# Reading the surface of HigA with a small helical binder

A tryptophan in a loop is the landmark of this site on HigA, an antitoxin and helix-turn-helix transcriptional regulator from Betaproteobacteria. On either side of it lay helical surfaces that mixed acidic and hydrophobic residues, and a minibinder of 89 residues was modelled across both. Every structure and outcome here came from computation, with predicted interfaces rather than experiments deciding how designs compared.

Target sequence: MNLSDIASHWVALHETLGLGGPIRDEAHYAQLLEVVDQLMDDVPGLESGPMGALVDVLADRIREYEDRVHPWPAQPLAPHELLHELMVEHGLTQSQLPEVGAQSVVSAVLAGKRALNLRQVKALARRFGVSVEVFAG

Starting binder: MERLRKIGKFIFREFKGHASRFYLIYKALLRKGISTEELVKEAAEVAKENLGEGEYRNILFLIERFANSKKSDEELLEKFREFLERRRR

Each candidate was made from the working design, the best so far, and compared with it. All changes were to the binder.

## 1. R65N

R65N left the prediction essentially level and was not adopted. In helix 4, arginine had lain against the target's L86 and formed a salt bridge with E89. The shorter, neutral asparagine only grazed them, so this ion pair appeared dispensable.

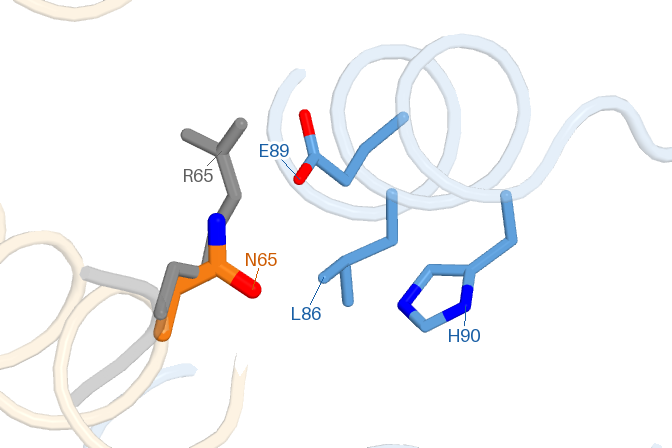
R65N near the target's L86, E89 and H90, with the old side chain gray, the new one orange and target residues blue. Here and below, any dashes link polar atoms that lie close in one sampled model; the discussion ignores those that don't recur across predictions.

## 2. K9P

K9P came out behind in the prediction. The helix 1 lysine had paired with the target's D37 and D41, hydrogen-bonded to the D37 backbone and touched M40. The candidate could not be placed reliably. Proline removes the charge and disrupts helical hydrogen bonding, and either could have been responsible.

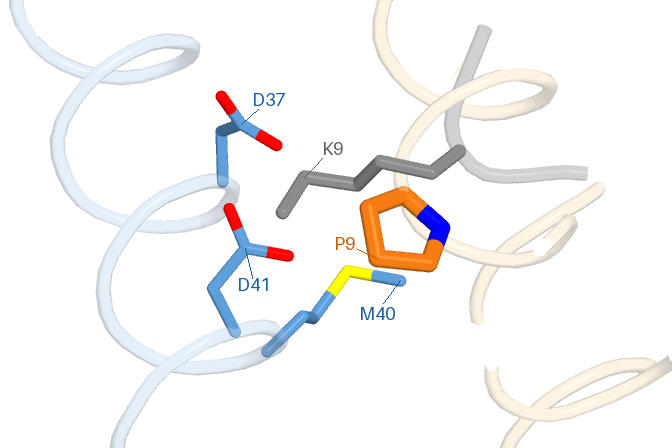
K9P with the target's D37, M40 and D41.

## 3. H18Q

H18Q was predicted to strengthen binding and entered the working design. Like histidine, glutamine at this loop position touched the target's W72 and hydrogen-bonded to the H70 backbone, while its main chain bonded to E66. Close packing with H70 and P73 disappeared. A flexible amide may have fitted more easily than a ring, but no new contact explained the gain.

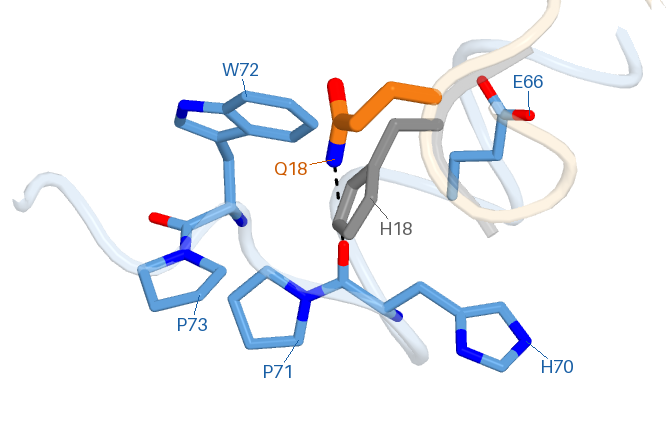
H18Q beside the target's E66, H70, W72 and P73.

## 4. N50D

With N50D, the candidate fell far behind in the prediction. The helix 3 asparagine had hydrogen-bonded to the target's R63. Aspartate might seem a natural partner for arginine, yet no dependable arrangement of the complex emerged. One possibility is that the largely acidic surface tolerated the added negative charge poorly.

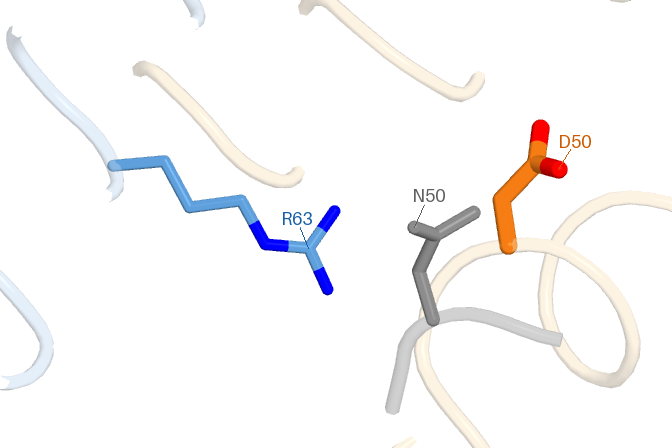
N50D, laid onto the earlier design's pose, with the target's R63.

## 5. G17W

G17W was predicted to weaken binding greatly. The loop glycine had just brushed the target's Y29, E66 and H70, and with tryptophan the binder's placement became uncertain. The loop probably lacked room for an indole, or needed a backbone shape that glycine adopts most easily.

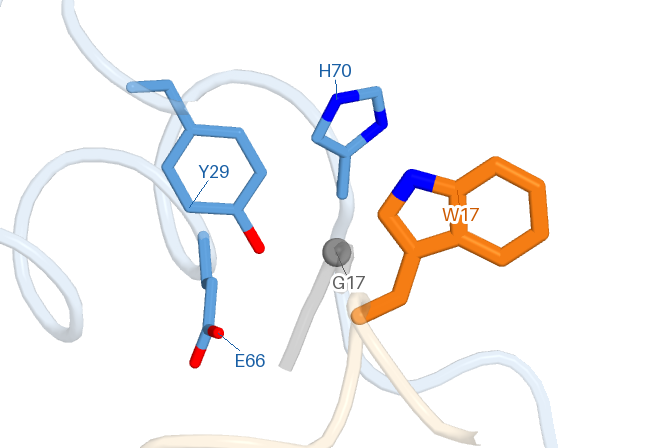
G17W near the target's Y29, E66 and H70.

## 6. L60Y

L60Y finished behind the working design in the prediction. Leucine in helix 4 had lightly touched the target's S131 and E133, whereas tyrosine rested against V134. Among other shifts, the binder's E64 lost its packing and a hydrogen bond with the target's S131. The larger ring may have gained its contact at a neighbour's expense.

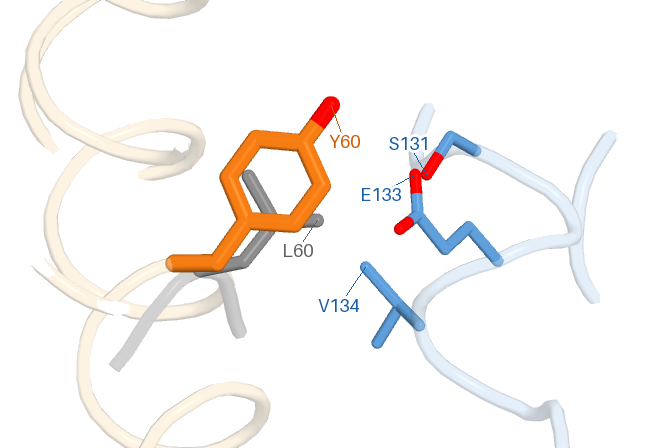
L60Y with the target's S131, E133 and V134.

## 7. R87L

R87L came out ahead in the prediction and was carried forward. The helix 5 arginine had leaned on the target's L77. Leucine instead settled against A74 and P76, and its backbone hydrogen-bonded to that of Q75. A compact hydrophobic side chain plausibly suited this nonpolar stretch of loop and let the main chains meet.

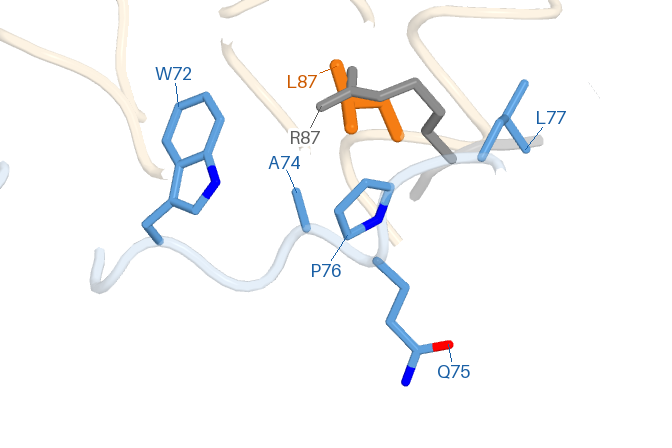
R87L along the target's loop from W72 to L77.

## 8. K71L

Predicted binding weakened sharply with K71L. The loop lysine had touched the target's E89 and hydrogen-bonded to its backbone, and leucine kept only the touch. Losing a positive, hydrogen-bonding group beside an acidic residue was a likely cause.

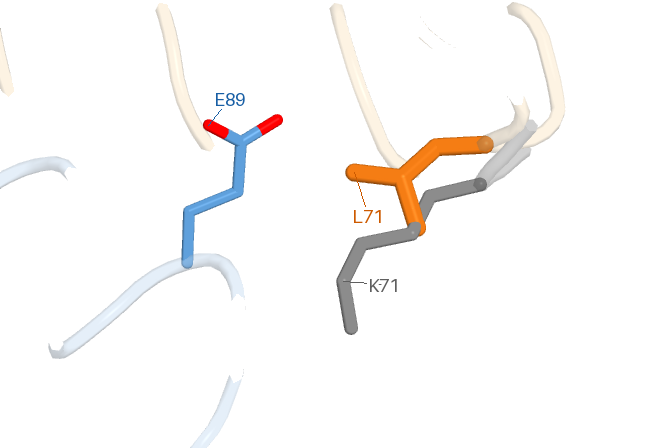
K71L next to the target's E89.

## 9. A19S

A19S came out far behind in the prediction. At the start of helix 2, both residues made the same backbone hydrogen bond to the target's E66, although the binder's distant R57 lost its packing with the target's E133. These contacts did not explain so large a drop. The added hydroxyl may have been poorly accommodated.

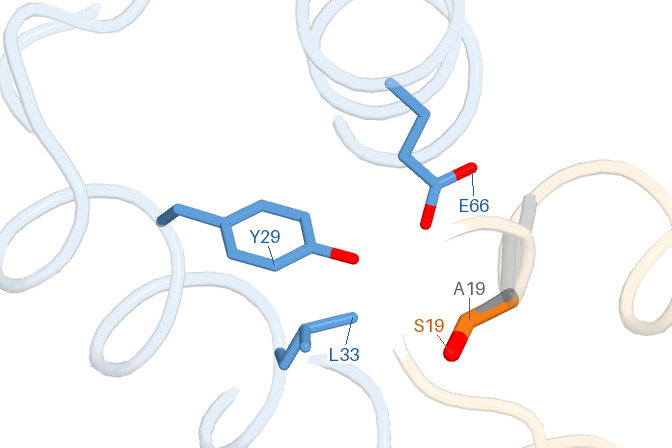
A19S with the target's Y29, L33 and E66.

## 10. S20K

S20K, too, was predicted to weaken binding severely. The helix 2 serine had nestled against the target's I62 and R63, bonding to E66 through both backbone and side chain. The lysine candidate had no trustworthy docked position. A long cation probably could not fit where the small hydroxyl had, particularly beside R63.

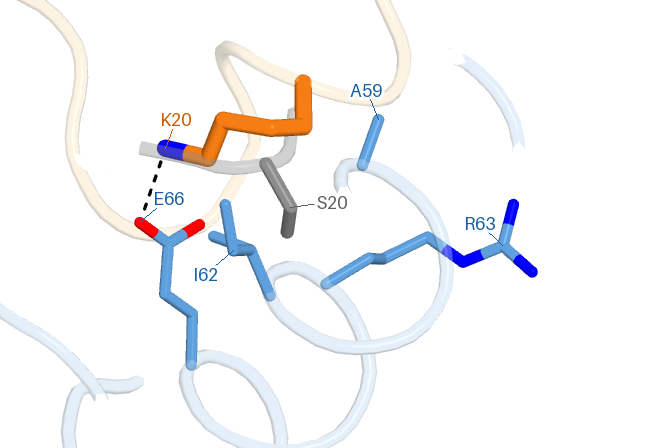
S20K among the target's A59, I62, R63 and E66.

## 11. I7L+I11L+E55L

I7L+I11L+E55L moved ahead in the prediction, and all three changes joined the working design. Positions 7 and 11 in helix 1 had no persistent target contact before or after. In helix 4, glutamate had hydrogen-bonded to the target's W72 and touched both it and P76, while leucine kept only the W72 packing. The binder's F12, L30 and L87 gained contacts with the target's L33, E47 and L77, respectively. Leucine suits an indole face and favors helices, but no single change could be credited.

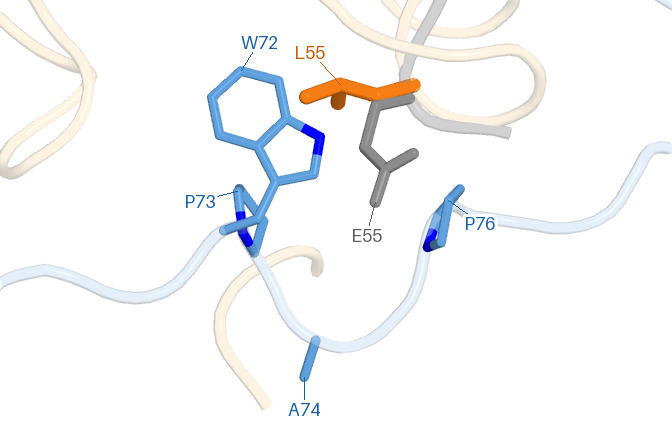
E55L beside the target's W72, P73, A74 and P76.

## 12. Y23F+L51Q+R86Y

Y23F+L51Q+R86Y trailed by a wide margin in the prediction. Y23 in helix 2 had covered the target's M40, V55 and A59. The loop residue L51 had touched and backbone-bonded to the target's W72, and R86 in helix 5 had met its L77 and paired with E85. The model gave no reliable complex, leaving the costs of a lost hydroxyl, hydrophobic contact and salt bridge unresolved.

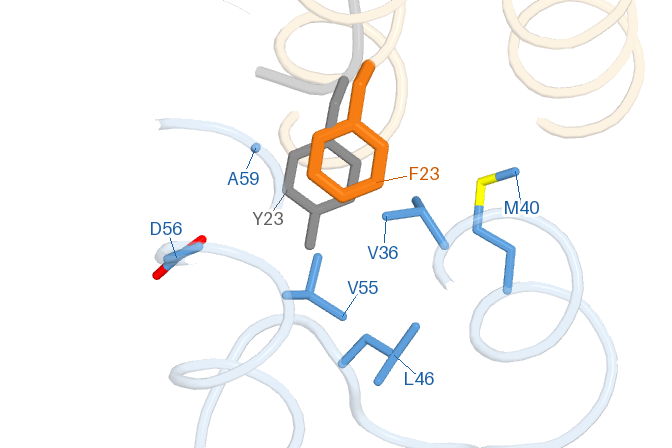
Y23F with the target's M40, V55, D56 and A59.

## 13. L51A+E64S+R65N

L51A+E64S+R65N was predicted to weaken binding. Alanine scarcely reached the target's W72 and lacked leucine's backbone bond to it. Serine at 64 in helix 4 still met the target's V130 and the S131 backbone, but lost glutamate's packing and side-chain bond with S131. Asparagine at 65 replaced the E89 salt bridge with a hydrogen bond. Since R65N alone had been neutral in the starting design, suspicion fell on the other two changes.

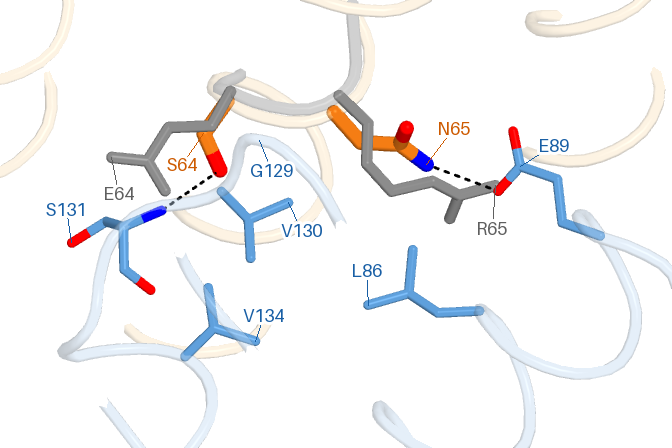
E64S+R65N near the target's L86, E89, V130 and S131.

## 14. L30T

L30T made no appreciable difference to the prediction and was set aside. Leucine in helix 2 had rested on the target's L46 and E47, while threonine only skimmed E47. The binder's R5 gained a bond to the target's M40 backbone, and F12 lost contact with the target's L33. The leucine's packing seemed to contribute little, or to be readily offset.

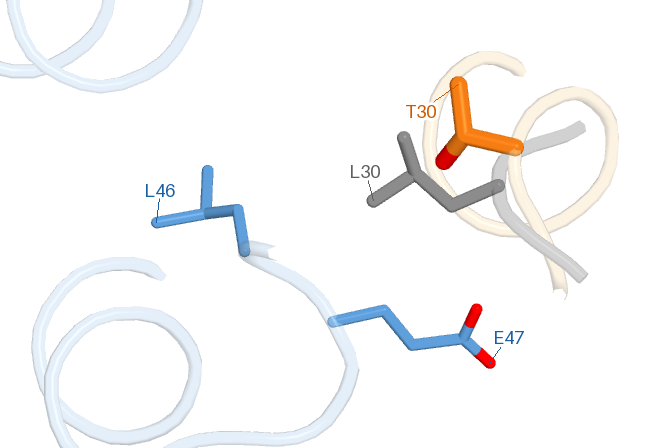
L30T with the target's L46 and E47.

## 15. Y23R+N58F+S69D

Y23R+N58F+S69D was predicted to weaken binding substantially. Arginine at 23 gained a salt bridge with the target's D56 but gave up tyrosine's contact with M40. Phenylalanine at 58 in helix 4 still touched the target's L77, without asparagine's bond to that backbone or its P76 contact. In the following loop, aspartate replaced a lightly touching serine and put negative charge near the target's E89. Any of these could have outweighed the new ion pair.

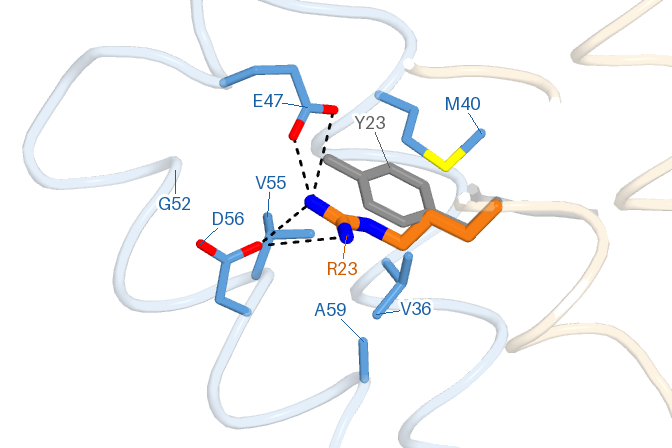
Y23R with the target's M40, V55, D56 and A59.

## 16. L24I

The prediction was about even for L24I, which was not kept. Both isomers, in helix 2, made only glancing contact with the target's R63, so side-chain branching apparently mattered little here.

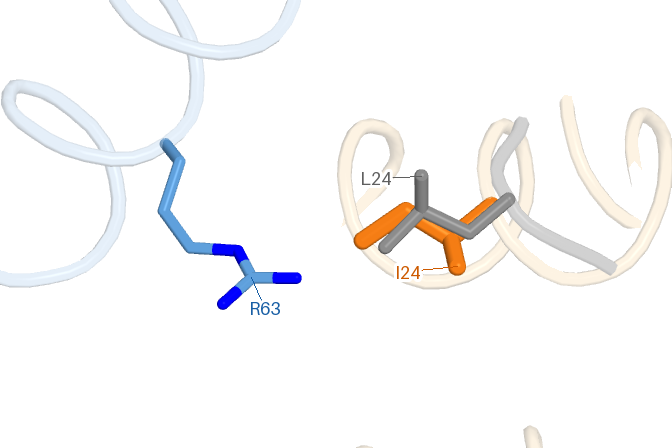
L24I near the target's R63.

## 17. L55Y

L55Y came out neither ahead nor behind in the prediction, so leucine stayed. Tyrosine extended the contact with the target's W72 to P73 and P76 and hydrogen-bonded to the P73 and A74 backbones. However, the binder's N58, F61 and K71 lost packing with the target's P76, E85 and E89, respectively. The local gains may have been cancelled elsewhere.

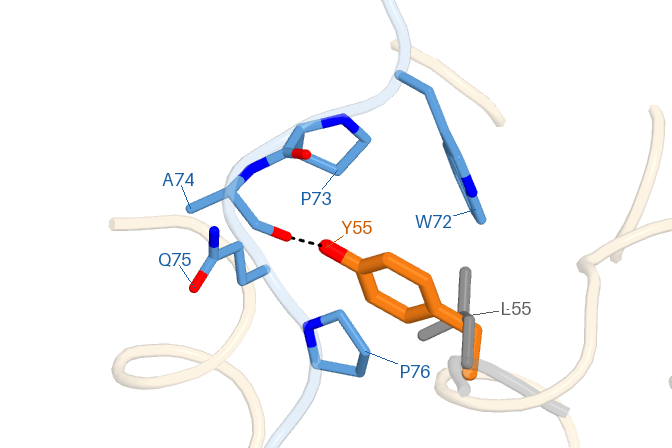
L55Y along the target's loop from W72 to P76.

## 18. F22M

F22M was predicted to strengthen binding and was retained. In this background, neither residue at the helix 2 position held a lasting target contact. Nearby, the binder's G17 and Q18 even lost hydrogen bonds to the target's Y29 and H70. The contacts did not account for the gain, which may have come from packing within the binder.

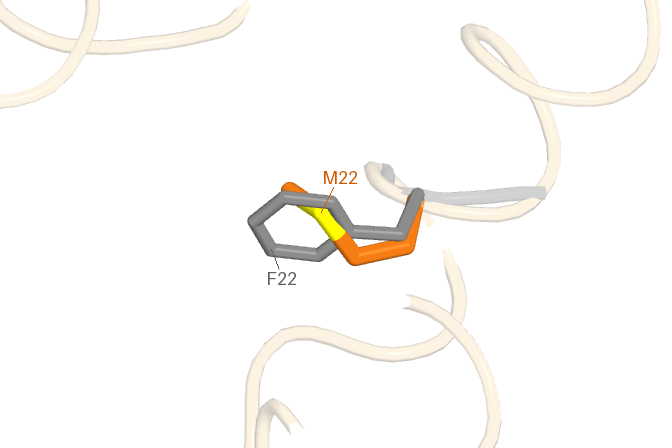
F22M, with no target residue close enough to be drawn.

## 19. L60I

L60I left predicted binding about unchanged and was not taken up. Leucine by now lay against the target's V134, while isoleucine merely grazed S131, E133 and V134. The binder's K48 gained a salt bridge with the target's E133, perhaps compensating. Unlike tyrosine, a side chain of leucine's size was tolerated.

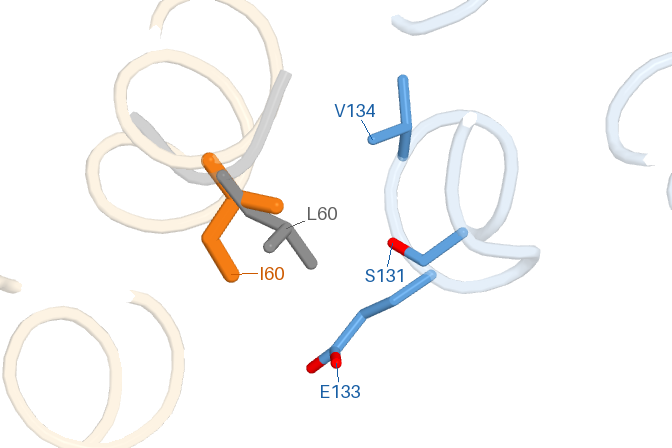
L60I with the target's S131, E133 and V134.

## The final design

The best design overall was candidate 18, carrying I7L+I11L+H18Q+F22M+E55L+R87L. It came out far ahead of the start in the prediction, with a confidently modelled interface.

Final binder: MERLRKLGKFLFREFKGQASRMYLIYKALLRKGISTEELVKEAAEVAKENLGEGLYRNILFLIERFANSKKSDEELLEKFREFLERLRR

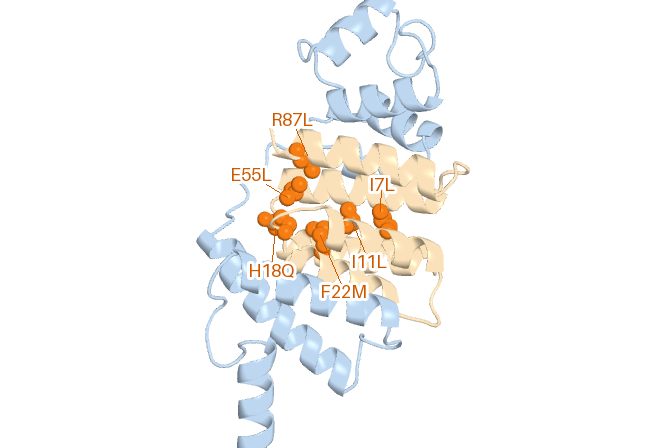
The final complex, with the target pale blue, the binder pale orange and side chains that differ from the start as orange spheres.

## What this target wants from a binder

On the helices before the tryptophan, the predictions favored cations around a hydrophobic centre. The binder's K9 and R13 faced the target's D37 and D41, K27 paired with D56 and R21 with D67, while F12, Y23 and Y26 gathered around the target's M40. Near the target's R63 and E66, the preferred binder residues were small or neutral: G17, A19, S20 and N50.

Along the target's loop from W72 to L77, the predictions favored glutamine at binder position 18 and leucine at 87, with leucine or tyrosine equally acceptable at 55. N58 bonded to the backbone of this loop. Beyond it, the binder's F61 and F83 covered the hydrophobic patch around the target's L82, E64 bonded to its S131, and lysine was preferred at 71 beside its E89. Binder positions 24, 30 and 65 accepted the substitutions tried, and 60 suited an aliphatic side chain.

The predictions argued against proline at 9, bulk at 17, 20 or 60, serine at 19, aspartate at 50 and leucine at 71. They did not reliably reward extra contacts, and positions off the interface, such as 22, could still matter.